# An antibody Fv against a bacterial PRC-barrel domain protein

The starting design is an antibody Fv that sits against a helical face of its target, a bacterial PRC-barrel domain-containing protein.

Target sequence: MYLIQDQKKETIAYIENMMILDTNHEHVIGILIGDCFFGHNKKVVGKIINQTVYLLNGEIVGKVELNQAYKNANIKKSLMVEAWDFLMNINEHTGSWIEITKKWSKTPLLSHLN

Starting design: VH: QVQLQESGPGLVKPSETLSLTCTVSGGSVSDELYFWGWIRQPPGKGLEWIGSIRYKAPANYNPSLKSRVTISVDTSKNQFSLKMNSMTAADTAVYYCARLDFAYGDSFNQRLSLYIDYWGQGTLVTVSS VL: QSALTQPPSVSGAPGQRVAISCTGSSANTGLGNSIHWYQQLPRTAPKLLIYGNDNRASGVPDRFSGSQSGTSASLVITGLQPEDEADYFCQSIEHSGLRVVFGTGTKVTVL

Residues are numbered sequentially along each chain, not by an antibody convention. All structures and changes in binding described here are computational predictions, not observations.

Target W84 is surrounded by heavy-chain F35, F102, L112 and L114 and light-chain I93 and L98. Heavy-chain R54 and D101 form salt bridges with target D85 and K77, respectively, while the long CDR-H3 loop extends toward target Y2, N17 and M18.

## CDR-H1 and CDR-H2 beside the helix

The first mutant carries heavy-chain P58R, at a CDR-H2 position with no stable target contact. It ranks level with the starting design, which remains the incumbent, or best design so far. The arginine donates a hydrogen bond to the backbone of target M88, but a bond at the rim may do little more than replace one to water.

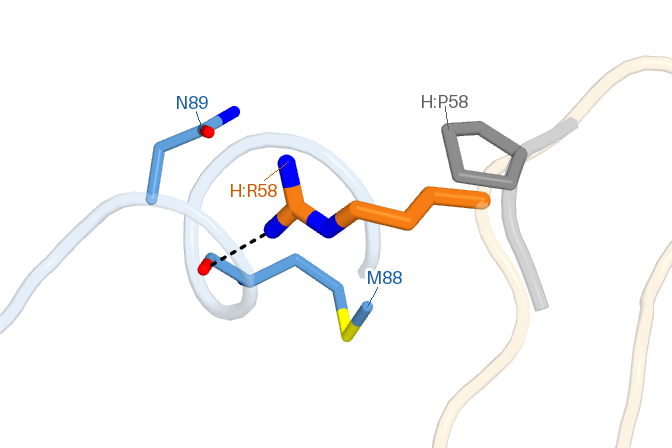
Heavy-chain P58R is shown near target M88 and N89, with the old side chain in gray, the new one in orange and target residues in blue. Here and below, any dashes link polar atoms that lie close in one sampled model; the description keeps to bonds found in a majority of the models.

Heavy-chain L33E, N60G and S113G replace residues that lie against target K77, lie against M88 and graze W84, respectively. This mutant is predicted to bind worse. E33 still touches K77 without forming a salt bridge, and G60 loses M88. That lost packing may contribute, as may the flexibility of the added glycines.

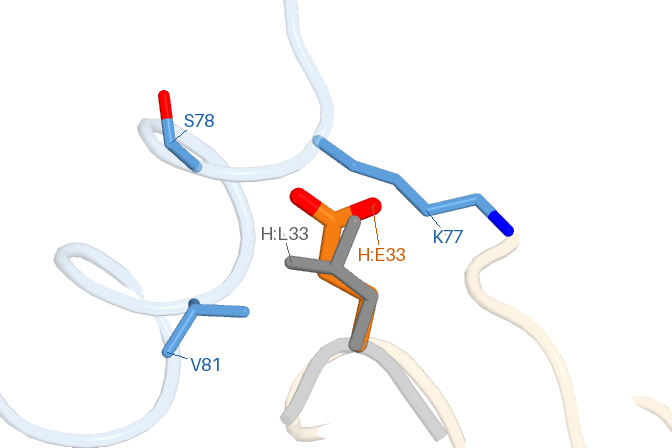
Heavy-chain L33E is shown with target K77, S78 and V81.

In heavy-chain E32W, F35L and S113L, the outgoing phenylalanine rests against target W84, while the glutamate and serine only brush V81 and W84. The mutant ranks far lower. It cannot be placed reliably on the target, so its contacts offer no explanation. Loss of the aromatic ring and crowding by the larger residues are both possible.

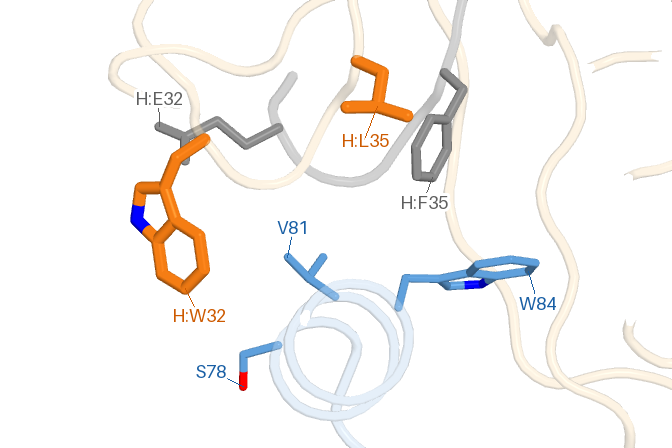
Heavy-chain E32W and F35L are shown with target S78, V81 and W84.

## CDR-H3 and its neighbors

Heavy-chain Y104P, G105F and R111P all fall within CDR-H3. Y104 lies against target I75 and M80, the G105 backbone hydrogen-bonds to N17, and R111 contacts M18. Predicted to bind better, this mutant becomes the incumbent.

The Fv settles into a different position, with F105 against target N17, M19, I75 and M80. P104 has no stable contact and P111 only skims M18. Heavy-chain L112 gains target A83, while F108 leaves I15 and L32. The new ring probably takes over the tyrosine's nonpolar patch as the prolines stiffen the loop, although their contributions cannot be separated.

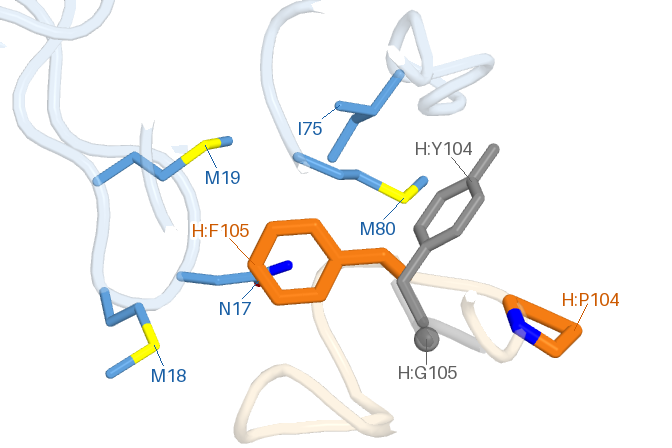
Heavy-chain G105F and Y104P are shown with target N17, M18, M19, I75 and M80, with the old binder overlaid on the new pose.

The next substitutions are heavy-chain L33I, D106T and S107L. L33 now contacts target K77 and S78, whereas D106 and S107 just reach A73 and N17. Predicted binding is essentially unchanged, and the incumbent stays. I33 trades S78 for V81, T106 makes no lasting contact and L107 remains marginal, suggesting that little additional surface is buried.

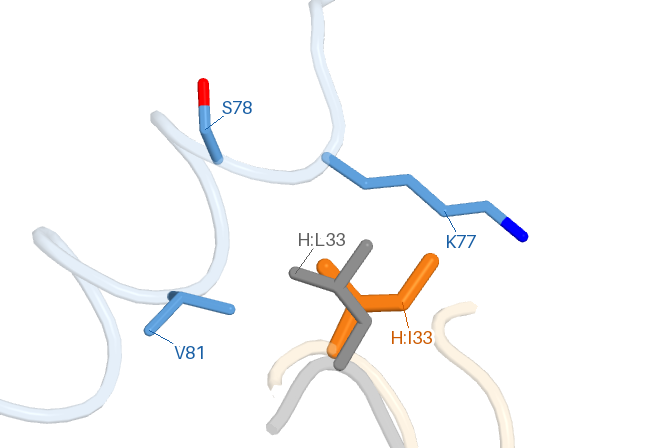
Heavy-chain L33I is shown with target K77, S78 and V81.

Heavy-chain Y34W and F108Y are combined with light-chain N28D. Y34 grazes target K77, and the other two residues have no persistent contact. The mutant ranks about the same and is not retained. Y108 reaches target Y2, but W34 and D28 remain peripheral, and the added aromatic contact brings no evident net benefit.

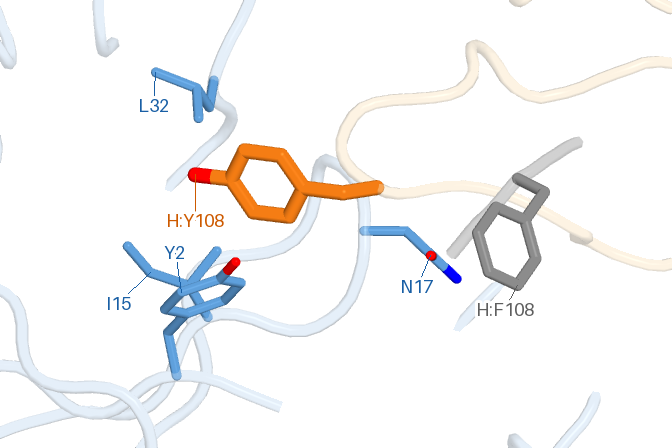
Heavy-chain F108Y is shown with target Y2, I15, N17 and L32, with the old binder overlaid on the new pose.

Heavy-chain F108P replaces the same unengaged phenylalanine, this time alone. The mutant ranks higher and is carried forward. The P108 backbone hydrogen-bonds to target N17, and the light chain joins in, with T29 and H95 against target M18 and L31 against N17. Because proline restricts backbone rotation, it likely favors a loop shape that suits both chains' approach to this region.

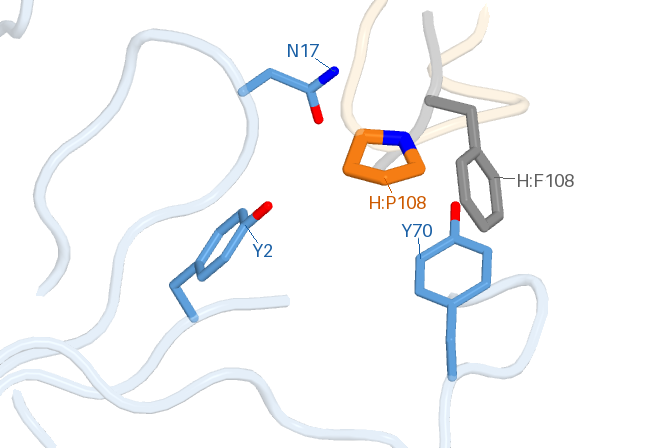
Heavy-chain F108P is shown with target Y2, N17 and Y70, with the old binder overlaid on the new pose.

## Around target N17, M18 and V81

Heavy-chain F105G accompanies light-chain T29I and R99P. F105 covers target N17, M19, I75 and M80; T29 touches M18 and shares a backbone hydrogen bond with G34; R99 has no regular contact. The mutant is predicted to bind much worse.

G105 keeps only a backbone bond to N17, and I29 disengages. In the altered pose, heavy-chain S107 and P108 lose their bonds to N17, although P108 finds target Y2, I15 and M18. Removing the ring from its nonpolar patch is a plausible cause, but the light-chain substitutions may share responsibility.

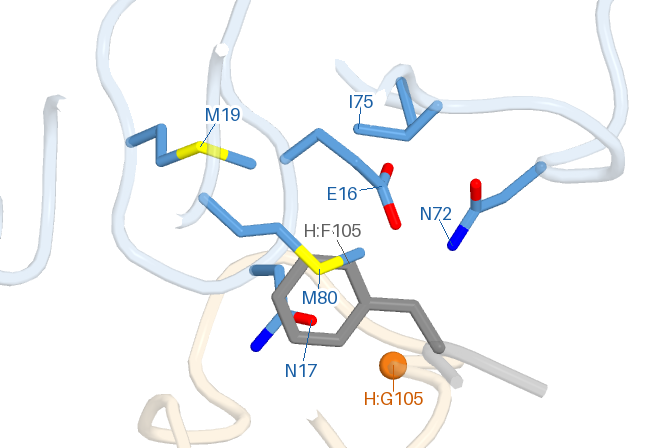
Heavy-chain F105G is shown with target E16, N17, M19, N72, I75 and M80.

Heavy-chain R54H, P108R and L114I alter, in order, the residue that touches target V81 and pairs with D85, the proline bonded to N17, and a leucine beside W84. This combination falls far below the incumbent in rank. H54 and I114 retain their packing, but the salt bridge disappears and R108 makes no stable contact. Heavy-chain S107 also releases N17, and P111 and light-chain T29 leave M18, consistent with a disturbed loop.

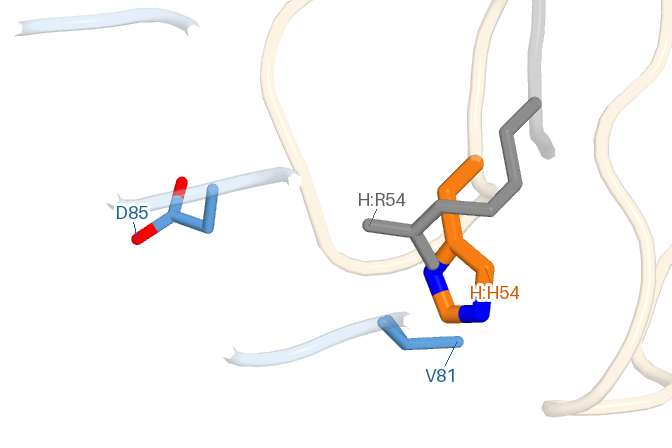
Heavy-chain R54H is shown with target V81 and D85.

Another mutant joins heavy-chain A103N and P108N with light-chain L31D. A103 brushes target M80, while P108 and L31 both engage N17. It is predicted to bind far worse. N103 stays marginal, N108 detaches and D31 only skims target H93. The Fv moves, gaining some packing through heavy-chain P104 and F105 but losing the N60 contact with M88, the D101 salt bridge and the S107 bond to N17. Loss of the proline's constraint and replacement of a packed leucine by a charge could each contribute.

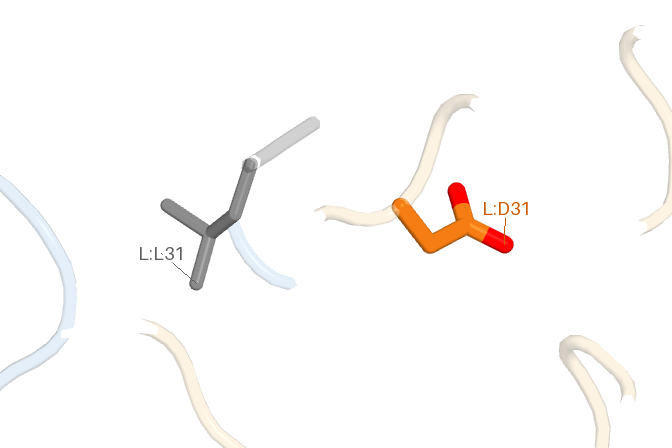
Light-chain L31D is shown with the old binder overlaid on the new pose and no target residue close enough to draw.

Heavy-chain E32V and R54H are paired with light-chain L31N. E32 grazes target V81, R54 contacts V81 and D85, and L31 rests against N17. The result is a much lower rank. V32 and H54 stay near V81, but the salt bridge is gone and N31 leaves the target. Heavy-chain F105 loses M19 and light-chain T29 loses M18 and G34, while P108 gains Y2 and a backbone bond with N17. The light chain's retreat may matter, though histidine could also be a poor fit at position 54.

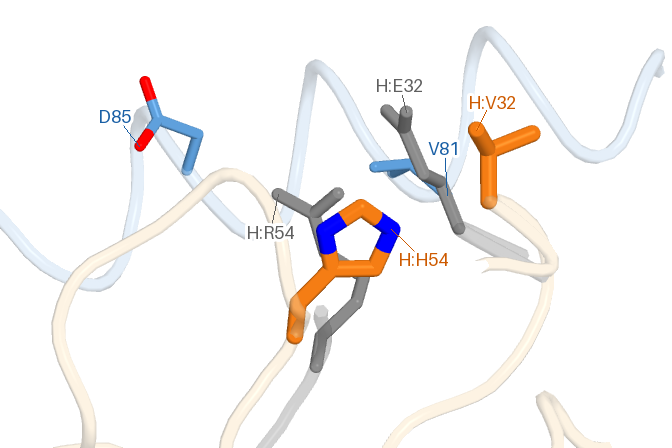
Heavy-chain R54H and E32V are shown with target V81 and D85.

Heavy-chain P108K, light-chain T29V and light-chain S96A replace residues that bond to target N17, engage M18 and G34, and brush H93, respectively. The mutant is predicted to bind worse. None of the new residues holds a contact, and heavy-chain S107 and P111 and light-chain L31 also let go of N17 or M18. As with arginine and asparagine at position 108, the S107 bond disappears along with the proline, supporting a role in shaping the loop.

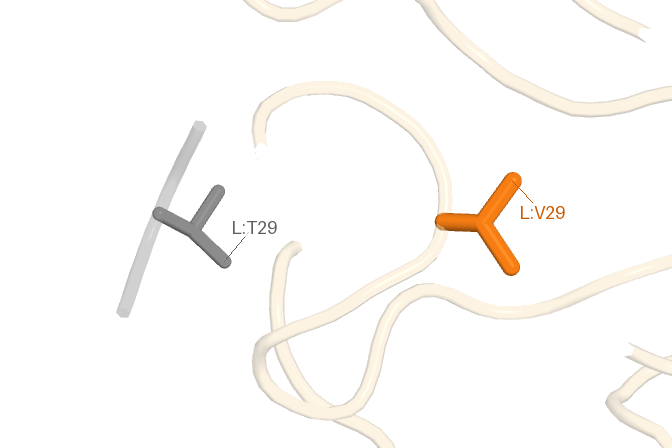
Light-chain T29V is shown with the old binder overlaid on the new pose and no target residue within drawing range.

## CDR-L3 and the helical face

Heavy-chain Y34E comes with light-chain G30N and L98G. Y34 and G30 lightly touch target K77 and G34, whereas L98 sits against W84, L87 and M88. The ranking hardly moves, so the incumbent stands. E34 forms a salt bridge with K77, N30 grazes I33 and G98 keeps only faint contact. Heavy-chain L33 and F35 gain packing near target V81, which may offset the missing leucine and contacts lost at M18, M19 and A83.

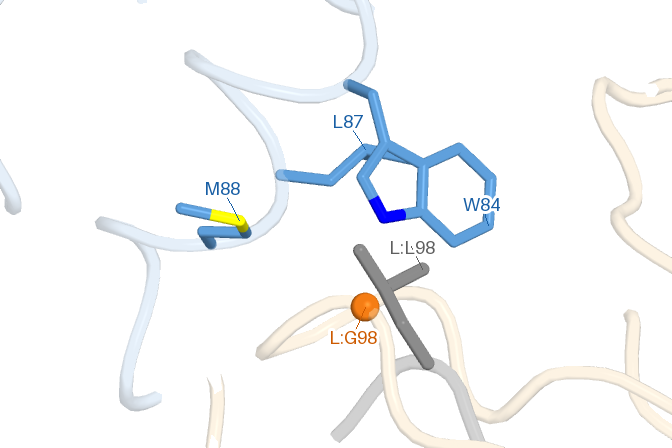
Light-chain L98G is shown with target W84, L87 and M88.

Heavy-chain L33V and L112F are tested with light-chain S96R. L33 contacts target K77, L112 lies against M80, A83 and W84, and S96 just reaches H93. This mutant ranks far lower. V33 adds V81, F112 keeps the leucine's partners and R96 forms a salt bridge with target E92. However, the Fv is displaced: heavy-chain P111 picks up M19, but F105 loses M19 and M80, and P108 loses its bond to N17. The bulkier F112 may push the loop out of place.

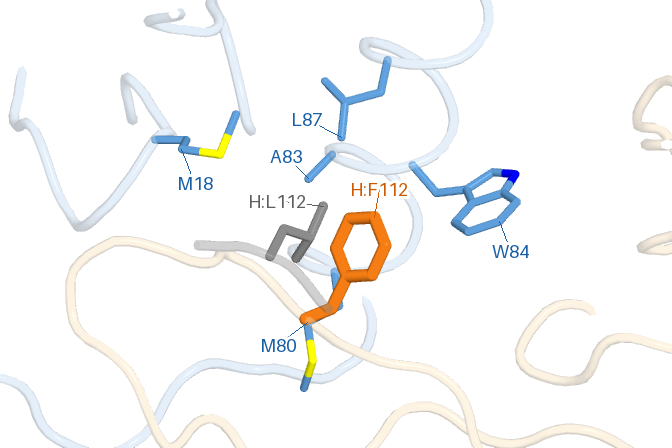
Heavy-chain L112F is shown with target M18, M80, A83, W84 and L87.

Heavy-chain R54Y and D101Q replace the partners of target D85 and K77, with R54 also touching V81, and light-chain L98G removes the side chain beside W84, L87 and M88. The mutant is predicted to bind better and becomes the incumbent.

Both salt bridges are lost. Y54 retains V81, Q101 has no stable contact and G98 only grazes the helix. As the Fv repositions, heavy-chain P108 gains a backbone-to-backbone bond with N17, L112 reaches M18 and light-chain H95 reaches I33, while some packing at M18, M19 and A83 is given up. Glycine may make room for CDR-L3, but it brought no gain in its earlier combination, so no single substitution earns the credit. The result also suggests that losing the D85 salt bridge does not alone explain the R54H mutants.

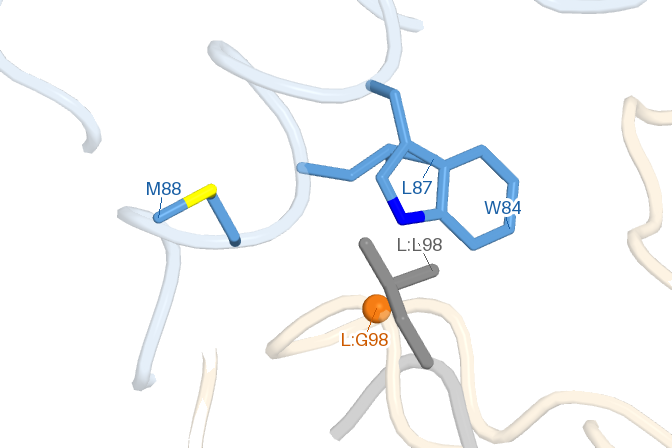
Light-chain L98G is drawn beside target W84, L87 and M88.

## The assembled interface

The best design carries heavy-chain R54Y, D101Q, Y104P, G105F, F108P and R111P with light-chain L98G. It ranks far higher than the starting design, and its interface is modelled with confidence.

Final design: VH: QVQLQESGPGLVKPSETLSLTCTVSGGSVSDELYFWGWIRQPPGKGLEWIGSIYYKAPANYNPSLKSRVTISVDTSKNQFSLKMNSMTAADTAVYYCARLQFAPFDSPNQPLSLYIDYWGQGTLVTVSS VL: QSALTQPPSVSGAPGQRVAISCTGSSANTGLGNSIHWYQQLPRTAPKLLIYGNDNRASGVPDRFSGSQSGTSASLVITGLQPEDEADYFCQSIEHSGGRVVFGTGTKVTVL

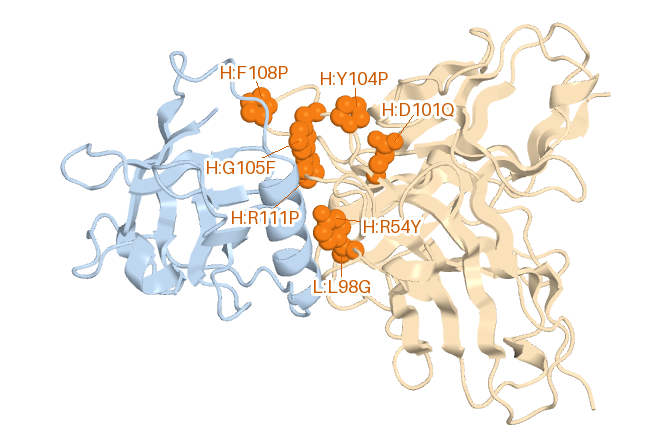
The final complex is shown with the target in pale blue, the binder in pale orange and side chains that differ from the start as orange spheres.

The predictions favor nonpolar coverage of the target's helical face. Aromatic heavy-chain F35 and F102, aliphatic L112 and L114, and light-chain I93 enclose W84. Heavy-chain L33, Y54 and N60 cover K77, V81 and M88, and a phenylalanine at heavy-chain 105 spans N17, I75 and M80.

Beside the helix, they favor backbone hydrogen bonds and a constrained CDR-H3. Heavy-chain S107, P108 and Q110 bond to target N17, and light-chain G97 bonds to L87 and I90, while heavy-chain P111 and L112 and light-chain H95 cover M18. Proline at heavy-chain 108 has the clearest support, since it is the only improvement tested alone.

Added salt bridges bring no net predicted gain in the mutants that form them, and the original pair can be given up. On the evidence of combined substitutions, the predictions argue against replacing heavy-chain P108 with a flexible polar residue, shrinking F35 or F105, enlarging L112, placing histidine at 54, or making light-chain L31 polar.